# Side-chain substitutions in a minibinder against NlpC

## The starting design

The starting design is a helical minibinder of 66 residues, modelled against the bacterial protein NlpC.

Target sequence: MRHLMLLLVALGMVGCASAPQPEVASKIEVSMMEPVIEPEASQTPDVNEILTVYKEWRGVPYRMGGSSQRGIDCSAFAREVFRNAVGIELPRDTRSQVHEGTRVSKQDLVEGDLVFFKINRRLNHVGIYVGNGEFIHASTRAGVTRSKLDSSYWRSKFWQARRIDI

Starting binder sequence: MGEHFSDEQDDALFDLMEEMGVSMWEAEYFMEEYFDELLRFLKRKGAKSLEEIREAGREFIKRKLQ

Here is the predicted structure of the unmutated complex.
């Protein structure tokens, strides 16, 4: 351990010696800094609750218009996760879901953000971001599964992302 | 065609599959499953115009769906 002795050219003791009725001033400064602590973590879904719901649904086959363990579509799965893990009712279809919340950029994704894909001019897809470049969704190929945003297919289809206000 | 299809190329391939009797759901399955292989095949064929992509795409899709 090397001693990094900063030269104390500005001796702070000068302010301390003369007129310190400043325990009140120190308290006031600390008090003025209290608003800095904003509970931003309470404004994002708990990914552990999202993944708990995902584990209950993993492997359920895709079914257009489906909303049950016998088969589910992408927007119904997103709706199921948000209802059970977050306590929020999303619209039933993807076209309505894409207008919910606040738009966020791909690079600003956090867990719980909805990710939307444009498959073609008539068909959209939705998933839920769960961190580490991954999202959960009901895939037409694999049913309810986890996929990578950076895979060639899903990267090519990425459209936009939405953060749902909680 | 770089590392992905343009919107017009995607629409052309989905329209082709619809013309071939593939449902929209089955076509989505196909594209998710075969995206990389199809892209490489079309590049090797030198398919650039939408017509060329549809012609070479038809060959590829028929082989996979049989």
């Amino acid at each position: 351990m090397r001693h990094l002795m900063l030269l104390l050219v500005a001796l702070g003791m000068v302010g301390c010696a003369s007129a310190p009725q400043p325990e009140v001033a120190s308290k006031i400064e600390v008090s003025m800094m209290e608003p800095v602590i904003e509970p931003e973590a309470s404004q994002t879904p708990d990914v552990n609750e999202i993944l708990t719901v995902y584990k209950e649904w993993r492997g359920v086959p895709y079914r257009m218009g489906g909303s049950s363990q016998r088969g589910i579509d992408c927007s119904a799965f997103a709706r199921e996760v948000f209802r059970n893990a977050v306590g929020i009712e999303l619209p039933r279809d993807t076209r309505s879901q894409v207008h919910e919340g606040t738009r966020v950029s791909k690079q600003d994704l956090v867990e719980g953000d909805l990710v939307f894909f444009k498959i073609n001019r008539r068909l959209n897809h939705v998933g839920i971001y769960v961190g580490n470049g991954e999202f959960i969704h009901a895939s037409t190929r694999a049913g309810v599964t986890r996929s990578k945003l950076d895979s060639s297919y899903w990267r090519s289809k990425f459209w936009q992302a939405r953060r749902i206000d909680i | 065609m770089g590392e992905h299809f343009s919107d017009e190329q995607d629409d052309a391939l989905f329209d082709l599959m619809e013309e071939m009797g593939v449902s929209m759901w089955e076509a989505e399955y196909f594209m998710e499953e075969y995206f990389d292989e199809l892209l490489r095949f079309l590049k090797r064929k030198g398919a650039k115009s939408l017509e060329e992509i549809r012609e070479a795409g038809r060959e590829f899709i028929k082989r996979k769906l049989q």

Binder helix 1 lies beside target residues I119 to R122 and reaches the target's K157. Helix 2 runs from the target's L123, past the loop spanning S139 to R141, to the helix that begins at S152. Every structure and outcome here is predicted by computation, and none is measured. Each step alters the reference, meaning the best design up to that point, and is compared with it.

## Step 1: F14Y

The binder's F14, in helix 1, rests against target residues I119 and N120. With tyrosine in its place, the design scores below the reference. Y14 keeps the same neighbors, and binder M24 gains contact with target R122. The contacts do not explain the drop, although the added hydroxyl may be poorly accommodated.

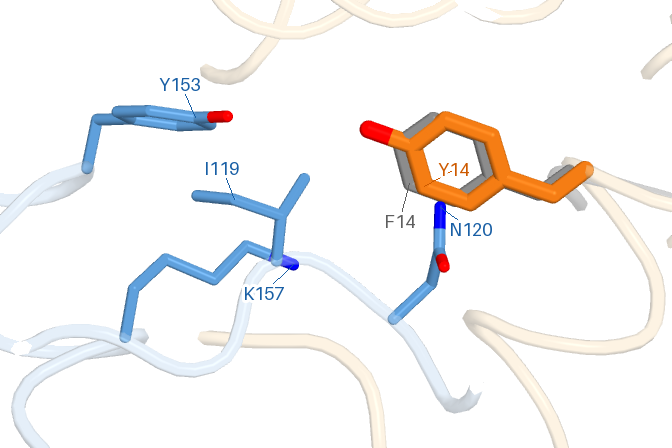
F14Y beside target I119, N120, Y153 and K157, with the old side chain gray, the new one orange and target residues blue. The close-ups each come from a single predicted structure, whose polar contacts are dashed; some don't hold up in repeat predictions, and the text doesn't count them.

## Step 2: F14M

Methionine replaces the same binder ring that lies against target I119 and N120. This variant scores far below the reference and cannot be placed reliably on NlpC. A flexible chain is probably a poor substitute for a flat, rigid surface here, even though both are hydrophobic.

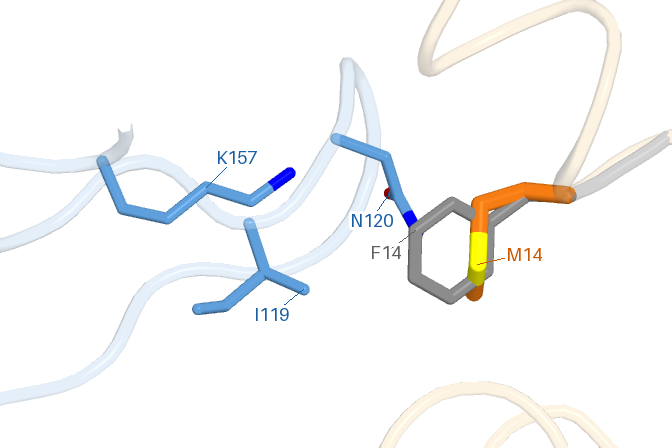
F14M laid onto the earlier design's pose, with target I119, N120 and K157.

## Step 3: D11S and Y29E

In binder helix 1, D11 forms a salt bridge with target R121 and a hydrogen bond to its backbone. In helix 2, Y29 leans on target R141. The double substitution scores far below the reference.

S11 hydrogen-bonds to R121 but cannot pair with its charge, while E29 touches R141 without forming a salt bridge. Binder E32 loses its hydrogen bond to target T140, and binder M24 reaches target R122. The lost charge pair or the extra acid near E32 could be responsible.

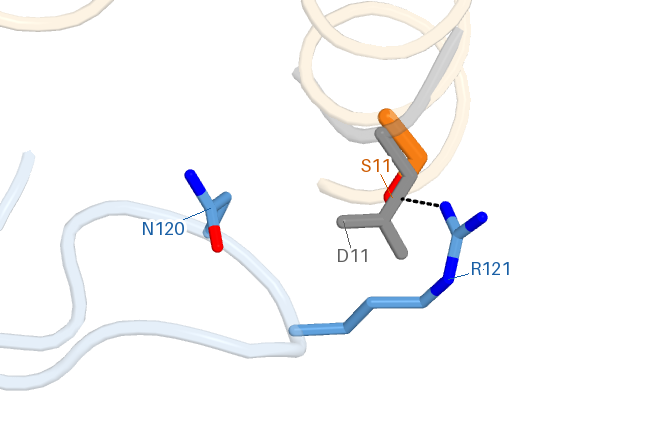
D11S with target N120 and R121.

## Step 4: D10R, E28D, E32R and E33Q

The binder's D10 and E33 form salt bridges with target K157 and R141, respectively. Its E28 lies against target I119, L123 and T140. Its E32 hydrogen-bonds to target S139 and T140 and nestles among R141, Y153 and W154.

Replacing all four yields a design that scores far below the reference, with no dependable binding mode. Arginines facing a basic surface suggest charge repulsion, but no single substitution can be blamed.

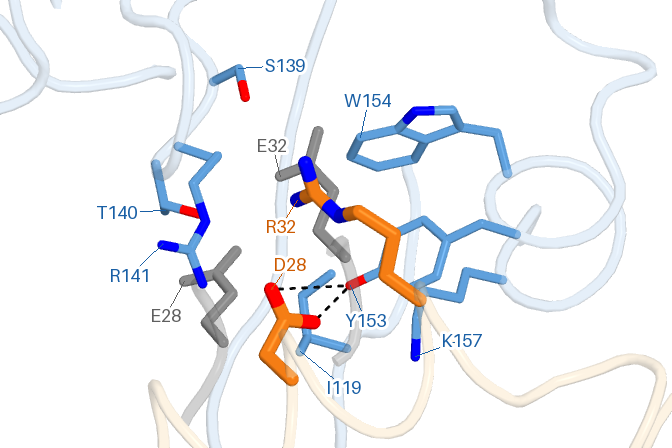
E32R and E28D with target I119, S139, T140, R141, Y153, W154 and K157.

## Step 5: E32P

Here the only change is to binder E32, which links the target's S139 and T140 with its Y153 and W154. The proline variant scores far below the reference, and its position on NlpC is uncertain. Proline removes the hydrogen-bonding carboxylate and probably also distorts helix 2.

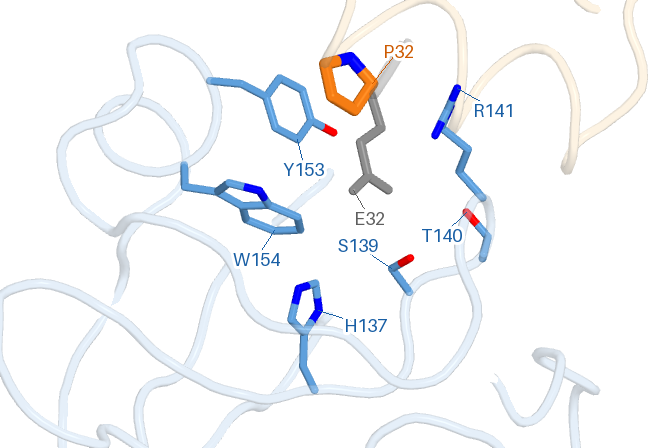
E32P with target H137, S139, T140, R141, Y153 and W154.

## Step 6: D10A, D15N, M24L and M31S

Binder D10 and D15 pair with target K157 and R121, respectively. In helix 2, M24 meets target L123 and M31 grazes target Y153. Together, the substitutions score far below the reference, and no convincing complex emerges. Removing acids while reshaping hydrophobic side chains may take away too much at once, though the effects cannot be separated.

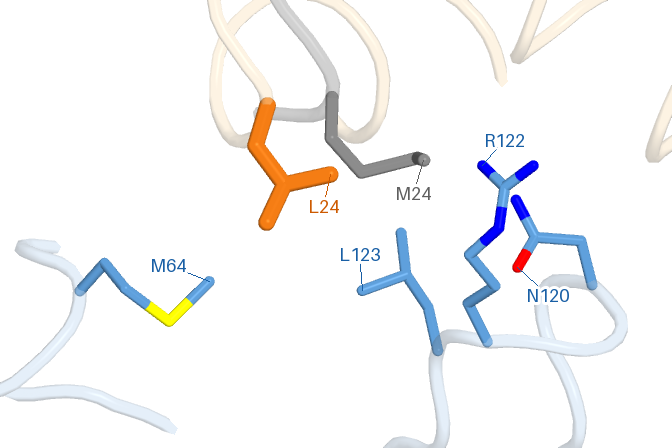
M24L with target M64, N120, R122 and L123.

## Step 7: Y29R

The binder's Y29, which rests on target R141, becomes arginine. The design scores above the reference and replaces it.

R29 touches both T140 and R141 of the target, although binder E33 loses its salt bridge to R141. Charge is an unlikely explanation, since one arginine now lies against another. Removing the bulky ring may instead let helix 2 settle against this loop.

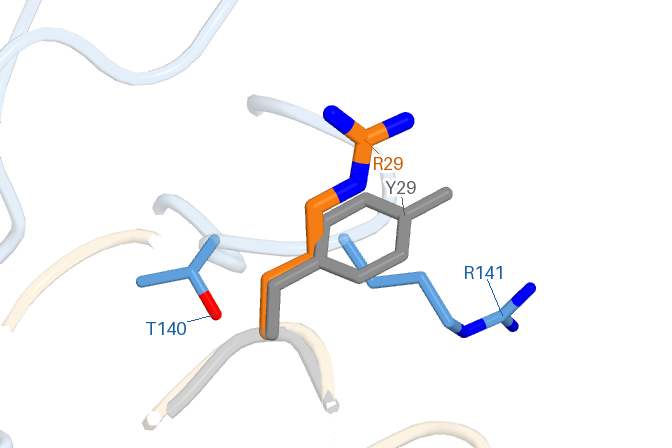
Y29R with target T140 and R141.

## Step 8: E32W

Tryptophan replaces binder E32, the hydrogen-bond partner of target S139 and T140. The result scores below the reference.

W32 lies against target H137, S139, R141, Y153 and W154, while binder E28 gains hydrogen bonds to target T140 and Y153. The ring fills the site but loses the glutamate's hydrogen bonds, which suggests that packing compensates only in part.

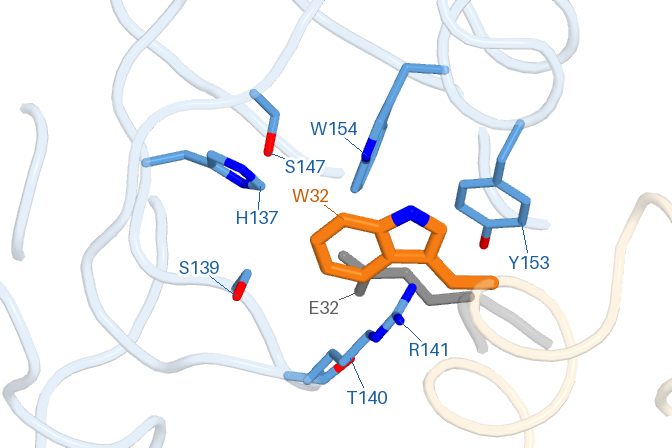
E32W with target H137, S139, T140, R141, S147, Y153 and W154.

## Step 9: E32G

Glycine removes the binder E32 side chain from its place between target S139, R141, Y153 and W154. This design scores far below the reference. G32 only brushes Y153, and binder E33 no longer rests on R141. The likely costs are an empty site, lost hydrogen bonds and a less stable helix.

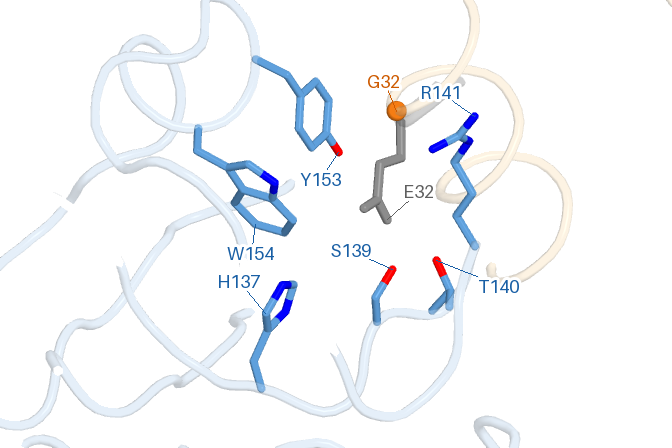
E32G with target H137, S139, T140, R141, Y153 and W154.

## Step 10: D15S

In the current reference, binder D15 forms salt bridges with target R121 and R122. Serine here scores about level with the reference, which is retained.

S15 has no lasting contact with NlpC. Binder D11 loses its hydrogen bond to the R121 backbone, and binder E33 regains its salt bridge to target R141. D15 appears dispensable, perhaps because other acids lie near the same arginines.

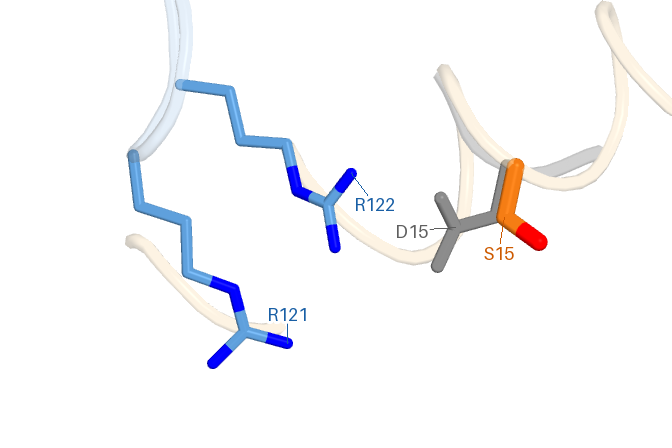
D15S with target R121 and R122.

## Step 11: F14L, D15N, M24F and D36E

Binder F14 covers target I119 and N120, and binder D15 pairs with target R121 and R122. Binder M24 touches target L123, and binder D36 hydrogen-bonds to target S152. The combined variant scores below the reference.

L14 keeps only N120, N15 disengages, F24 reaches R122 as well as L123, and E36 touches S152 without the hydrogen bond. Binder D7 and E8 now pair with R121 as D11 loosens its hold, and binder E28 leaves I119. Poorer coverage of I119 is one plausible cause among several.

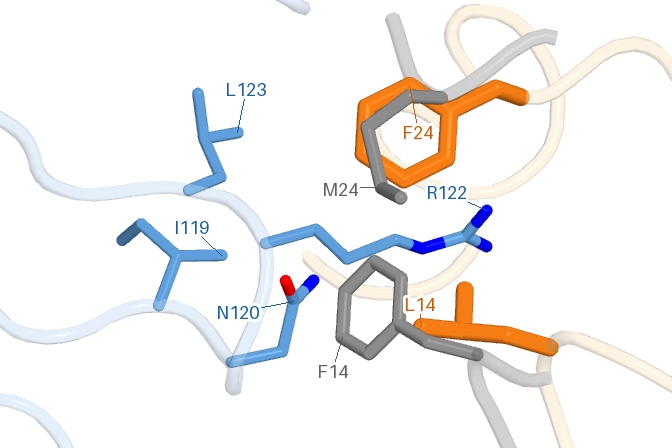
M24F and F14L with target I119, N120, R122 and L123.

## Step 12: D10N and R29A

The binder's D10 pairs with target K157, and its R29 lies along target T140 and R141. With both replaced, the design scores above the reference, and both substitutions are carried forward.

N10 hydrogen-bonds to K157 and to the backbone of target I119, consistent with an amide's ability to both donate and accept. A29 still touches T140 and R141 and adds a hydrogen bond from its own backbone to T140. Binder E33 recovers its salt bridge to R141, while binder E32 loses its bond to T140. A closer fit at either position could explain the gain.

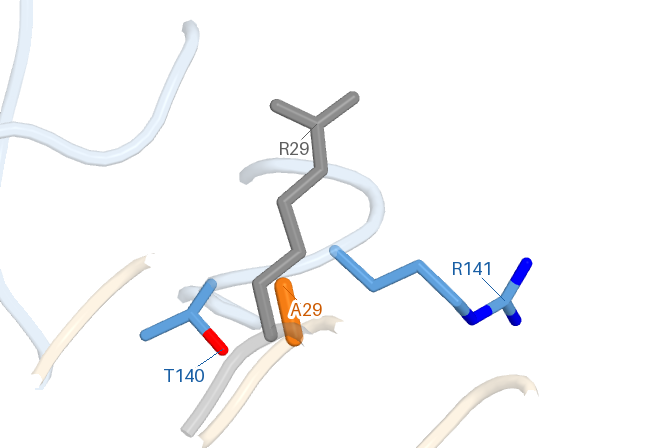
R29A with target T140 and R141.

## Step 13: R63E

Binder R63, in helix 3, makes no persistent contact with NlpC. Reversing its charge gives a design that scores on a par with the reference, so the arginine stays. E63 is likewise out of contact, which probably explains the lack of effect.

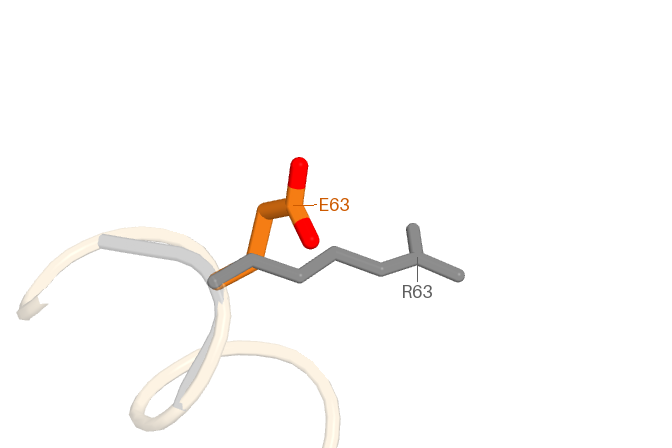
R63E, with no target residue close enough to be drawn.

## Step 14: E28K and E32D

Binder E28 sits against target I119, L123 and T140. In this reference, binder E32 hydrogen-bonds to target S139 and W154, pairs with R141 and touches Y153. The variant scores far below the reference.

K28 hydrogen-bonds to target H125 and T140 but leaves L123. D32 keeps the bond to S139 yet loses W154 and the salt bridge, and binder A29 loses its backbone bond to T140. Aspartate may be too short for this site, although the lysine could also be at fault.

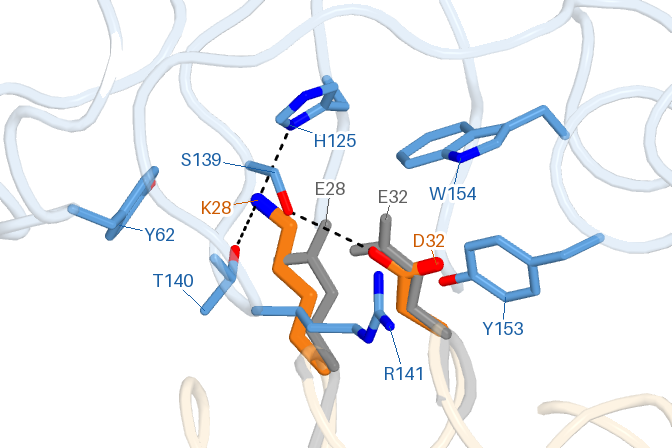
E28K and E32D with target Y62, H125, S139, T140, R141, Y153 and W154.

## Step 15: A12S, W25M, E28A and L39H

Binder W25 touches target M64 and L123, and binder E28 touches target I119, L123 and T140. Neither A12 nor L39 of the binder engages NlpC. This set scores above the reference and becomes the new one.

M25 reaches target Y62 as well as M64 and L123, A28 touches only T140, and binder M24 gains target R122. S12 and H39 stay out of contact. A pliable methionine and the removal of a charge from largely nonpolar surroundings may improve the fit, but neither is tested alone.

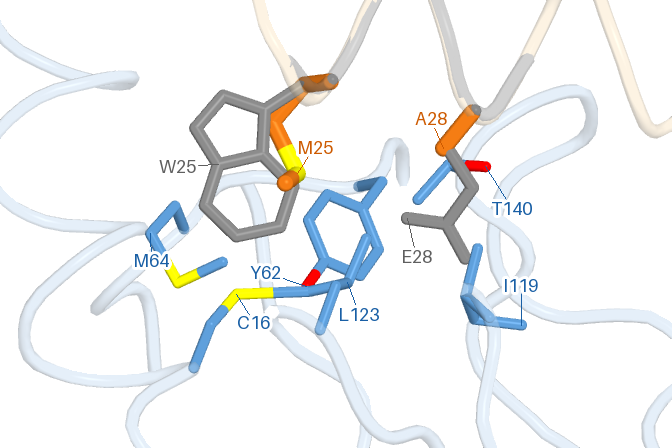
E28A and W25M, with the old binder laid onto the new pose, beside target Y62, M64, I119, L123 and T140.

## Step 16: E18I, A28I, E32K and D36N

Binder E18 pairs with target R122, and binder A28 touches target T140. Binder E32 hydrogen-bonds to target S139 beside R141, Y153 and W154, and binder D36 bonds to target S152. Changing all four scores far below the reference and leaves the placement unresolved. Lysine near R141 is a plausible culprit, but the other lost acids and the added bulk at position 28 may contribute.

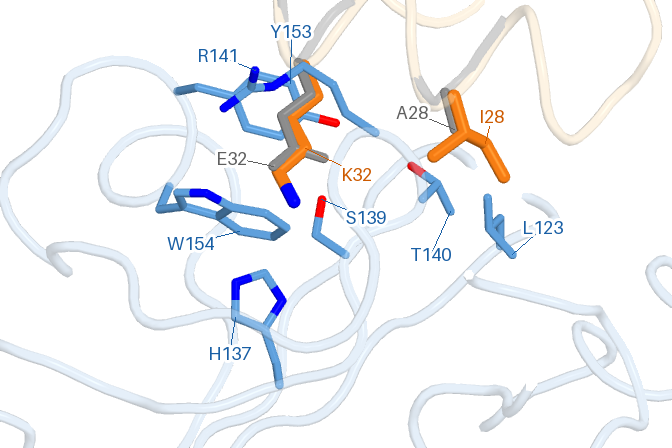
E32K and A28I laid onto the earlier design's pose, with target L123, H137, S139, T140, R141, Y153 and W154.

## The final design

The best design is that of step 15, which differs from the start by D10N, A12S, W25M, E28A, Y29A and L39H. It scores far above the starting design, and its interface is predicted with confidence.

Final binder sequence: MGEHFSDEQNDSLFDLMEEMGVSMMEAAAFMEEYFDELHRFLKRKGAKSLEEIREAGREFIKRKLQ

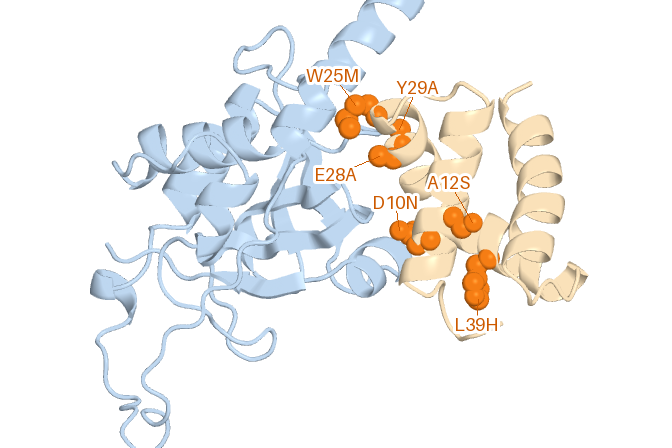
The final complex, with the target pale blue, the binder pale orange and side chains that differ from the start as orange spheres.

## What the predictions favor against NlpC

The predictions favor glutamate at binder position 32, where it hydrogen-bonds to target S139 among R141, Y153 and W154. Every variant replacing it scores lower. They also favor phenylalanine at position 14, over target I119 and N120, in preference to tyrosine or methionine.

The best model places binder M24 and M25 against the patch around target L123, alanines at 28 and 29 against T140, and N10 between the I119 backbone and K157. Most of these choices arise in combinations, so their individual value is uncertain. Binder D11, E18 and E33 face target R121, R122 and R141, while F35 and D36 meet the helix at S152. Positions 15 and 63 appear more tolerant.

The changes to avoid, on these predictions, are proline or glycine at position 32, loss of the phenylalanine at 14, and combinations that strip several acids or set basic side chains against the target's arginines and lysine.